The starting design is an antibody Fv modelled against an S1-like domain-containing protein from Verrucomicrobiales. CDR-H3, CDR-L1 and CDR-L2 lie mainly across the target's strands, while CDR-H2 and CDR-L3 hold a neighbouring loop.

Target: MFDDPPVRTIATIEKPVGPNLYHAALPNGKIVIAHLSKPLLEEQTTFEAGQQVHVELTPYDFDTARIMRLA

Starting design: VH: QVQLKQSGPGLVQPSQSLSITCTVSGFSLTSYNIHWVRQSPGKGLEWLGVIRDDGRAFYNTPFTSRLSINKDNSKSQVFFKMNSLQSNDTAIYYCARIDPLEGGDFLYWGQGTLVTVSA VL: DILLTQSPVILSVSPGERVSFSCRASQSVENVLHWYQQRTNGSPRLLIKYASVSASGIPSRFSGSGSGTDFTLSINSVESEDIADYYCQQTNEGPYTFGAGTKLELK

This is the structural model for those sequences.
């Protein structure tokens, strides 16, 4: 169950909504809350509106996403 | 507006099954997941599982053998069933939903269903 | 499973004091740590999401900080309405887990 592979896709950053936290649009237009992966947190990475990022979503929670890297 | 209403309280004899219905309004079950959490004196808040918008269910490990979550999208109902209850299953059971525009955490909760497993 | 350890079990404070609640994770949960308030006979109420972001309608006296394994919820000036149990929760990986809670009470 919890060891199912993550869903991977590209999302577009819409705006920051807090420290290390963004609204991002999935390809189908769904807006999700997107947080930084551990490496990006450690690097203090920031993103701007319009940037595309690789994200991971768990199969049991498709309302939130982890940002992996700039696409 | 988003609402989750749960079926009423339950008195359950040991070894029997628990059934709770969570009826939702203000959103479609085809677009959102419904999570289940219970709160007991012995173990506090425990996440039990989730049913996804596509109908797949995921269960916390201790409950995989005795918990099933199903839904009827057209009736806006989620069905929680747990078998083989014992006294330590006495708890308040909640259904809950996140709000993806406000965060990936449980913003909307049902009113709770108190379940008492008599000795 | 990720264990969340909250300390102390009970906080006793006077109105107007600053109070801090601790939550420590057994492994990194990145910033995916949320705080809830639960008053007697109520459902949990979301206060802080993703370590530091206030939920809508939450008074500004509540704030959160931390990342990785160590997280803090703070109330900068406790009011009587803040008397409740406080819980942390991680949703970084399944199964989602909660801390055992800290009770806030008045002296």
């Amino acid at each position: 169950m919890f060891d199912d592979p993550p869903v991977r896709t590209i999302a577009t950053i819409e705006k920051p909504v807090g420290p290390n936290l963004y609204h991002a649009a999935l390809p189908n237009g769904k807006i999700v809350i997107a947080h930084l992966s551990k490496p990006l947190l450690e690097e203090q990475t920031t993103f701007e509106a319009g940037q595309q990022v690789h994200v991971e979503l768990t199969p049991y929670d498709f309302d939130t996403a982890r940002i992996m890297r700039l696409a | 507006q988003v609402q989750l209403k749960q079926s009423g309280p339950g008195l359950v004899q040991p070894s029997q099954s628990l059934s709770i219905t969570c009826t939702v309004s203000g959103f479609s079950l085809t677009s959102y997941n419904i999570h289940w959490v219970r709160q007991s004196p012995g173990k506090g808040l425990e996440w039990l599982g989730v049913i996804r918008d596509d109908g797949r269910a995921f269960y916390n490990t201790p409950f995989t053998s005795r918990l099933s979550i199903n839904k009827d999208n057209s009736k806006s109902q989620v069905f929680f069933k747990m078998n083989s209850l014992q006294s330590n299953d006495t708890a308040i059971y909640y259904c809950a939903r996140i709000d993806p525009l406000e965060g990936g955490d449980f913003l909307y909760w049902g009113q709770g269903t108190l379940v008492t497993v008599s000795a | 499973d990720i264990l969340l350890t909250q300390s102390p079990v009970i906080l006793s404070v006077s109105p107007g004091e600053r109070v801090s609640f601790s939550c420590r994770a057994s492994q990194s949960v990145e910033n995916v740590l949320h705080w809830y308030q639960q008053r007697t006979n109520g459902s949990p109420r979301l206060l802080i999401k993703y370590a530091s972001v206030s939920a809508s309608g939450i008074p500004s006296r509540f704030s959160g900080s931390g990342s990785g394994t160590d997280f803090t919820l703070s109330i900068n000036s406790v009011e009587s309405e803040d008397i409740a149990d406080y819980y942390c929760q991680q949703t970084n990986e399944g199964p989602y887990t909660f801390g055992a809670g800290t009770k806030l009470e008045l002296k």

Numbering runs sequentially along each chain. Target Y60 lies in that loop, and target L21, H23, I33 and H35 lie on the strands. All structures and effects here come from computational prediction, with no binding measured.

## Step 1: Two tyrosines

What does heavy-chain Y32W + light-chain Y50I do? Predicted affinity decreases sharply. Light-chain Y50 in CDR-L2 rests on target L21, I33 and H35, whereas heavy-chain Y32 in CDR-H1 has no stable contact. The mutant cannot be placed reliably, so the lost light-chain ring is only the likelier cause.

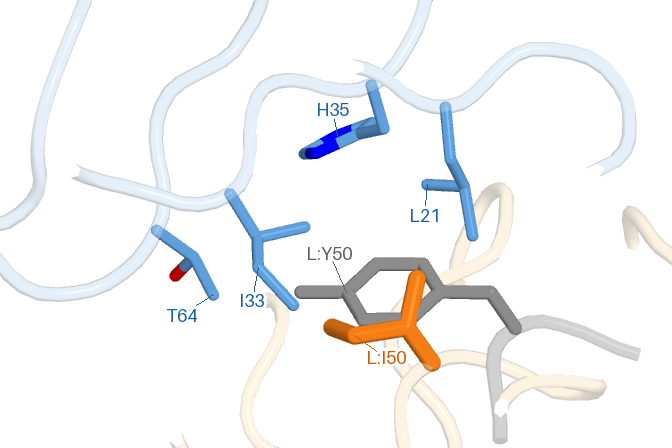
Light-chain Y50I, with the old side chain gray and the new one orange, beside target L21, I33, H35 and T64 in blue. In every panel, a dashed line is a polar contact in that particular model; the text goes by what most predictions agree on, which may be fewer bonds.

## Step 2: A ring and a charge

What follows from heavy-chain F58L + light-chain E30G? Predicted affinity hardly changes. In CDR-H2, leucine keeps phenylalanine's contacts with target P59 and Y60 and adds F2. In CDR-L1, glycine gives up glutamate's salt bridge to target R66 and hydrogen bonds to H35 and the K38 backbone. Those bonds may matter little, or a new salt bridge from heavy-chain R56 to target D4 may compensate.

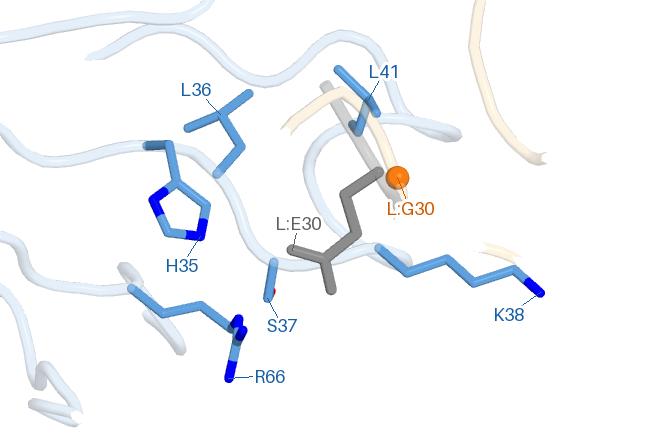
Light-chain E30G near target H35, K38, L41 and R66.

## Step 3: Leucine in CDR-L2

How does light-chain Y50L fare alone? It brings a large decrease in predicted affinity, again with no dependable binding arrangement. Leucine and isoleucine are both hydrophobic, so the patch around target I33 seems to need something more, probably tyrosine's broad, flat ring.

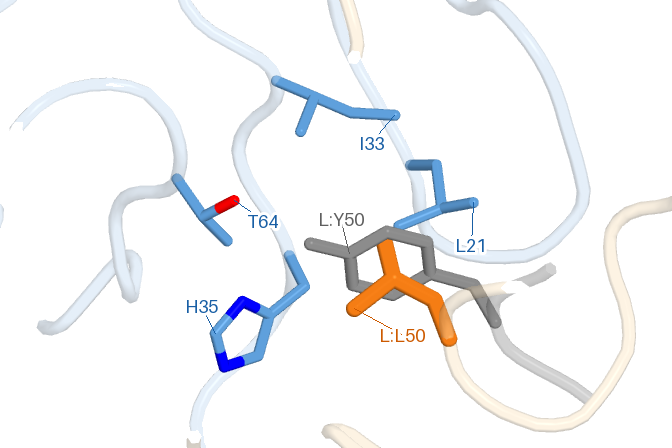
Light-chain Y50L beside target L21, I33, H35 and T64.

## Step 4: A pair of leucines

What happens with heavy-chain H35L + light-chain G94L? Predicted affinity stays about level. Heavy-chain position 35, in CDR-H1, has no lasting target contact either way. Light-chain G94 in CDR-L3 hydrogen-bonds through its backbone to target Y60, while leucine instead leans on F2 and Y60. That packing may offset the missing bond and several lost heavy-chain contacts.

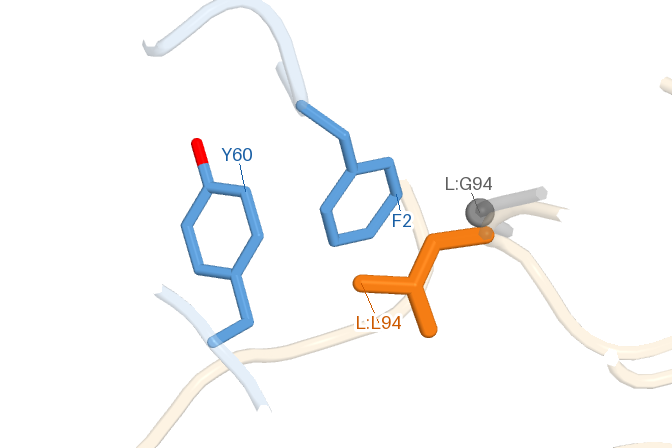
Light-chain G94L with target F2 and Y60.

## Step 5: Valine in CDR-L3

How does the design respond to light-chain Y96V? There is little change in predicted affinity. Valine still touches target Y60 but cannot make tyrosine's hydrogen bond to D61. Heavy-chain N33 gains a bond to target D63, and heavy-chain W47 reaches target Y60, which may make up the difference.

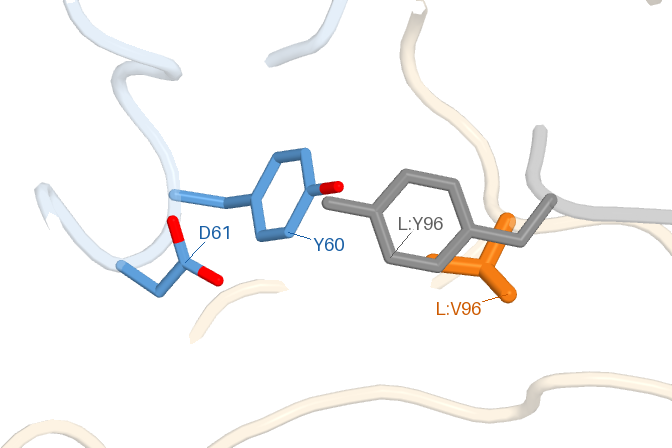
Light-chain Y96V next to target Y60 and D61.

## Step 6: One extra carbon

What is the effect of light-chain V32I in CDR-L1? Predicted affinity decreases. Both side chains touch target H35, but with isoleucine, nearby light-chain E30 loses its hydrogen bonds to target H35 and K38. Those bonds also vanish in step 2 without a net cost, so a tight fit against target H35 may be the better explanation.

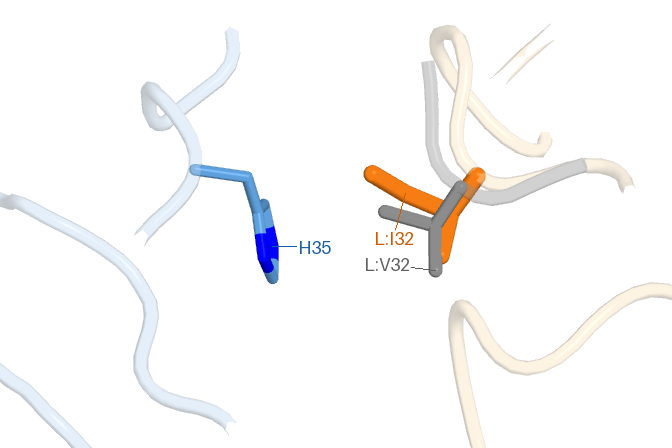
Light-chain V32I against target H35.

## Step 7: The CDR-H3 proline

What comes of heavy-chain P100L? Predicted affinity is essentially unchanged. Leucine keeps proline's contact with target D63, adds I33 and makes a backbone hydrogen bond to H23. Meanwhile light-chain E30 loses contacts with target H35, K38 and L41, so gains and losses may cancel. The starting design is still the running best.

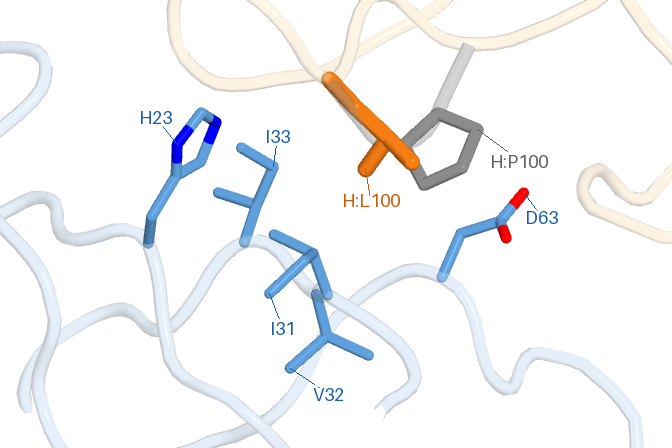
Heavy-chain P100L among target H23, I33 and D63.

## Step 8: CDR-H3 and the framework

What does heavy-chain L101V + light-chain K49S bring? Predicted affinity increases greatly, and the pair is carried forward. Heavy-chain L101 touches target I31 and bonds through its backbone to H23. Valine sits against H23 instead, and heavy-chain P100 gains contact with target I33.

Light-chain framework position 49 has no stable contact before or after. Removing a long, charged lysine beside light-chain Y50 could help indirectly, but neither mutation can be credited alone.

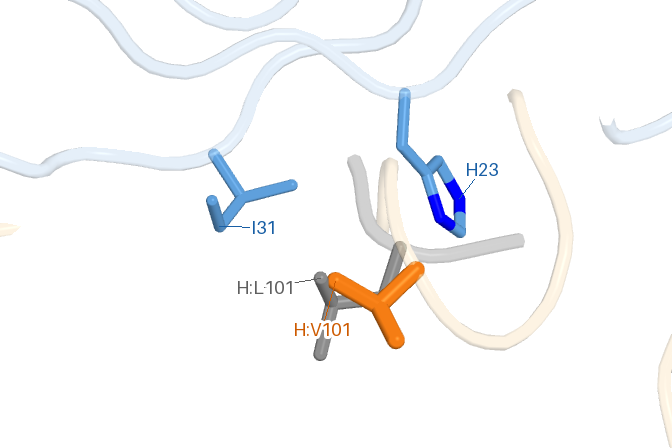
Heavy-chain L101V beside target H23 and I31.

## Step 9: Polar side chains

How does heavy-chain F58D + I98T compare with the new running best? Predicted affinity decreases steeply. In CDR-H2, aspartate bonds to the backbone of target M1 but loses phenylalanine's contact with P59. In CDR-H3, threonine turns packing against target D63 into a hydrogen bond, while heavy-chain P100 loses its hold on target H23, V32 and I33. Polar groups must shed water to bind, and the new bonds probably fail to repay that cost and the lost packing.

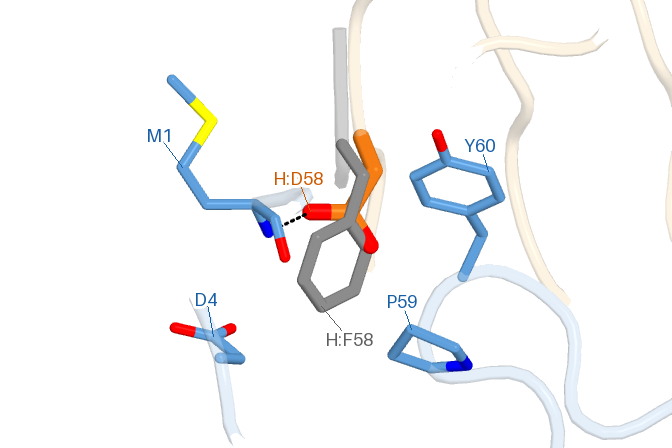
Heavy-chain F58D with target M1, D4, P59 and Y60.

## Step 10: Tryptophan for glycine

What if the mutation is light-chain G94W? The decrease in predicted affinity is large. Tryptophan touches target F2, Y60 and D61, but glycine's backbone bond to Y60 disappears. Heavy-chain V50 and light-chain Y96 also lose contact with target Y60, suggesting that the bulk unsettles its seating.

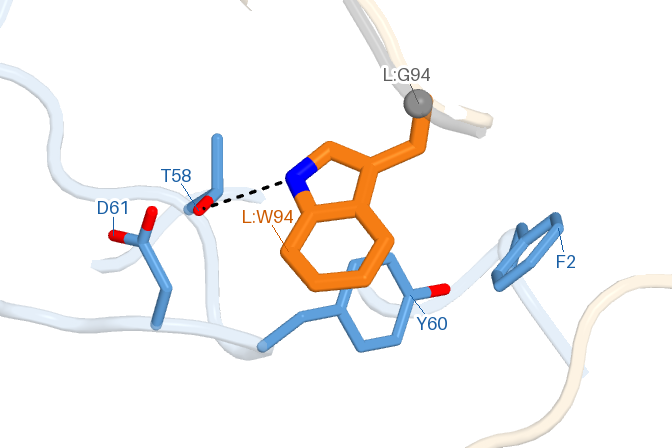
Light-chain G94W near target F2, Y60 and D61.

## Step 11: Tryptophan for tyrosine

And what of light-chain Y96W in the same loop? Predicted affinity increases, and the mutation joins the running best. Tryptophan lies against target Y60 and D61 as tyrosine does, without the hydrogen bond to D61. As with valine in step 5, that bond looks dispensable, and the wider ring probably covers the target loop more fully.

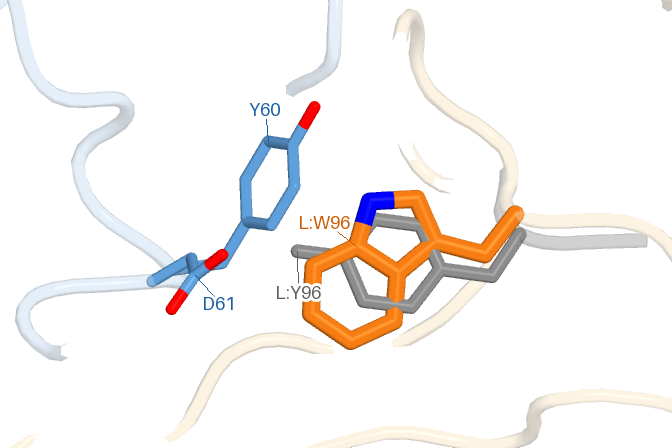
Light-chain Y96W against target Y60 and D61.

## Step 12: Position 31 in both chains

Where does heavy-chain S31Q + light-chain N31W lead? It decreases predicted affinity. In CDR-H1, serine and glutamine alike only graze target K30. In CDR-L1, asparagine brushes target P19, N20 and H35, whereas tryptophan rests on L41 in the helix. Light-chain Y50 loses target H35 and light-chain N92 loses its backbone bond to target R66, so the large ring may shift the light chain.

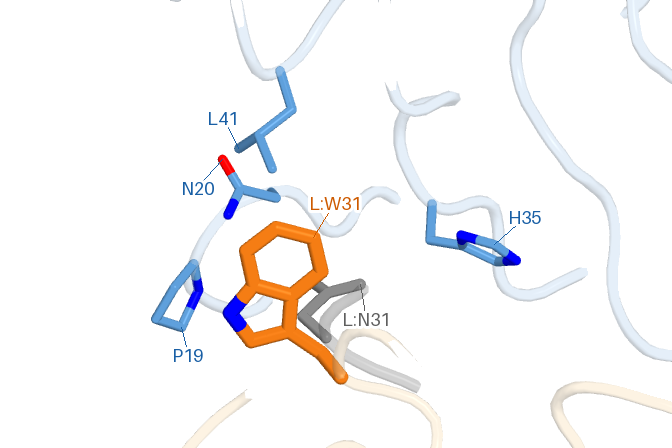
Light-chain N31W amid target P19, N20, H35 and L41.

## Step 13: Two amides

What results from heavy-chain Y32N + light-chain N31Q? Predicted affinity increases, and both mutations are kept. Light-chain Q31, a carbon longer than asparagine, turns a glancing contact into a hydrogen bond with the backbone of target P19. Light-chain Y50 gains a bond to target T64, and heavy-chain V101 reaches target I31. Heavy-chain position 32 still makes no stable contact, so glutamine offers the more direct explanation, though it is not tested alone.

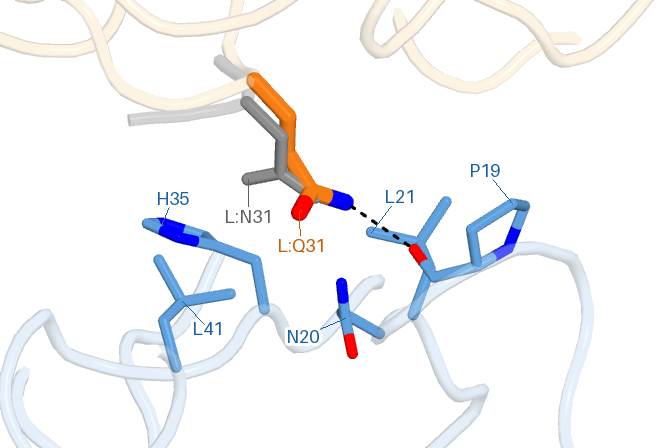
Light-chain N31Q beside target P19, N20, L21 and H35.

## Step 14: Larger residues in CDR-H2

How does heavy-chain V50M + F58W turn out? Predicted affinity decreases markedly. Methionine retains valine's contact with target Y60, and tryptophan retains P59 and Y60 while adding a hydrogen bond to D4. The contacts do not explain the loss, although crowding around target Y60 is possible.

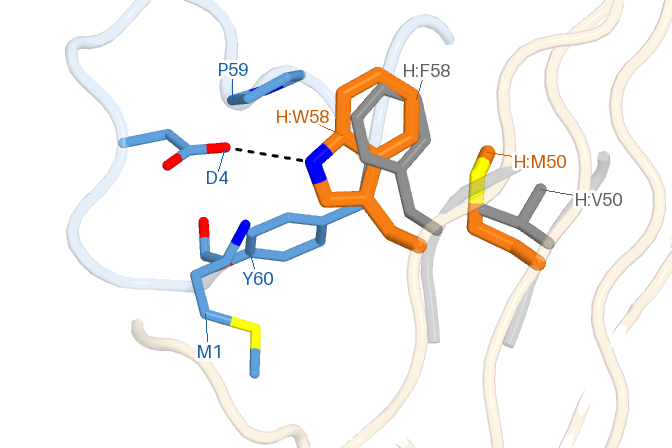
Heavy-chain V50M + F58W with target M1, D4, P59 and Y60.

## Step 15: Valine for proline

What does heavy-chain P100V do in CDR-H3? Predicted affinity holds roughly steady. Valine preserves the backbone bond to target H23 and the packing against I33 and D63, though not V32. Together with step 7, this suggests that several nonpolar side chains fit here. The running best keeps proline.

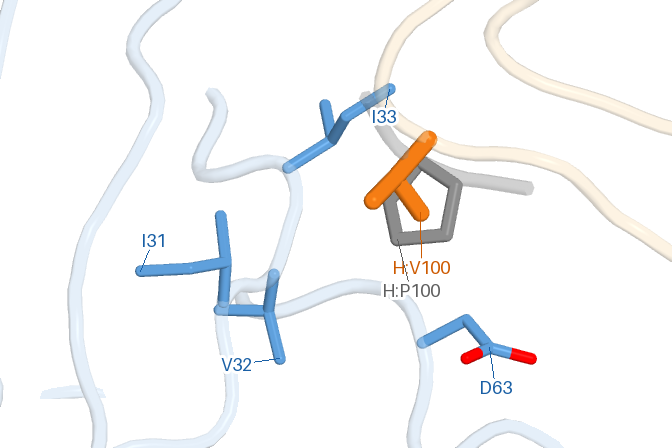
Heavy-chain P100V near target I31, V32, I33 and D63.

## Step 16: Serine in CDR-H3

What happens next door with heavy-chain V101S? No clear change in predicted affinity follows, and valine stays. Serine only skims target H23, where valine rests on both H23 and I31. That packing may contribute little, or a new bond from light-chain Q31 to target N20 may balance its loss.

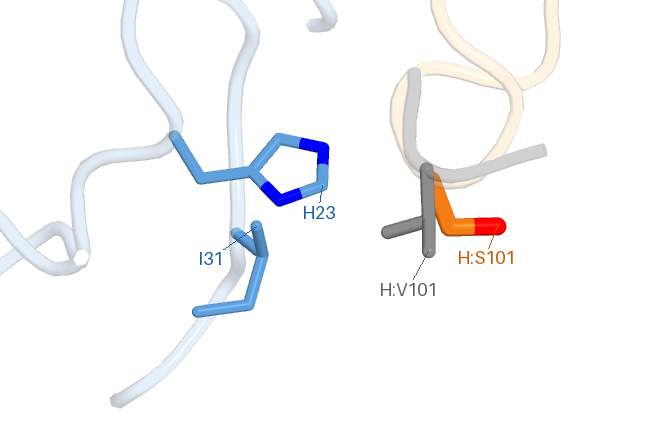
Heavy-chain V101S next to target H23 and I31.

## Step 17: Lysine in CDR-L3

How does light-chain G94K fare? Predicted affinity decreases strongly. Lysine touches target Y60 but lacks glycine's backbone bond to it, and contacts with target F2, D63 and T64 are lost elsewhere. Leucine also lacks that bond yet is tolerated in step 4, so lysine's length or charge is the likelier problem.

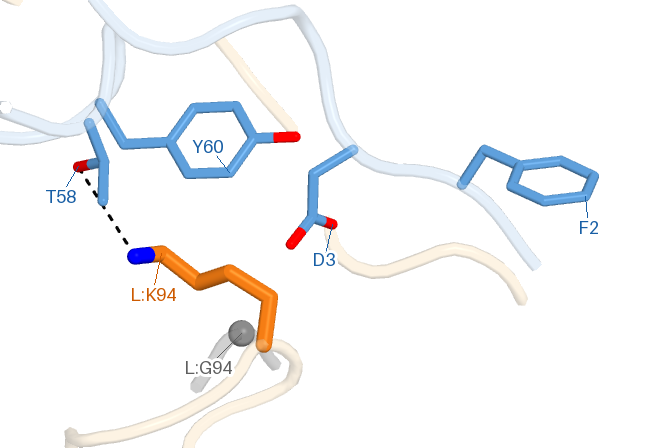
Light-chain G94K among target F2, D3, T58 and Y60.

## The resulting design

The best design overall carries heavy-chain Y32N + L101V and light-chain N31Q + K49S + Y96W. Its interface is confidently modelled, and its predicted affinity is far above that of the start.

Final design: VH: QVQLKQSGPGLVQPSQSLSITCTVSGFSLTSNNIHWVRQSPGKGLEWLGVIRDDGRAFYNTPFTSRLSINKDNSKSQVFFKMNSLQSNDTAIYYCARIDPVEGGDFLYWGQGTLVTVSA VL: DILLTQSPVILSVSPGERVSFSCRASQSVEQVLHWYQQRTNGSPRLLISYASVSASGIPSRFSGSGSGTDFTLSINSVESEDIADYYCQQTNEGPWTFGAGTKLELK

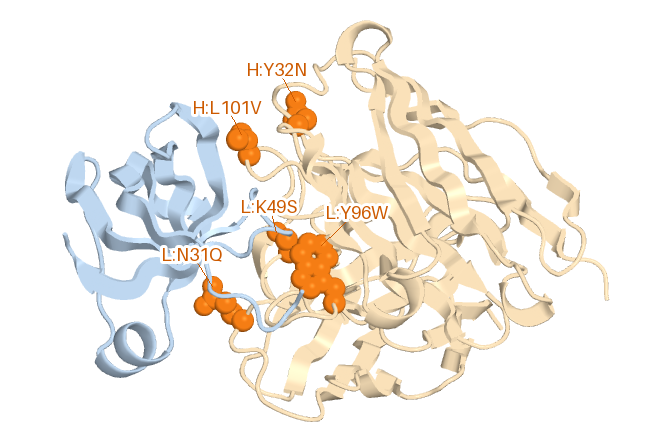
The final complex, with the target pale blue, the binder pale orange and the side chains that differ from the start as orange spheres.

## What this target wants

On the strands, the predictions favor tyrosine at light-chain 50, spread over target L21, I33 and H35, with valine at light-chain 32. Glutamine at light-chain 31, which reaches the target backbone, is favored in combination with heavy-chain N32. Heavy-chain 100 accepts proline, valine or leucine near target I33 and D63. A small residue at heavy-chain 101 does well alongside serine at light-chain 49.

Around target Y60, they favor tryptophan at light-chain 96 and glycine at light-chain 94, with moderately sized hydrophobic residues at heavy-chain 50 and 58.

They argue against aliphatic replacements for light-chain Y50, tryptophan or lysine at light-chain 94, and isoleucine at light-chain 32. Paired mutations also caution against tryptophan at light-chain 31, enlarging heavy-chain 50 and 58 together, and trading the packing at heavy-chain 58 and 98 for hydrogen bonds.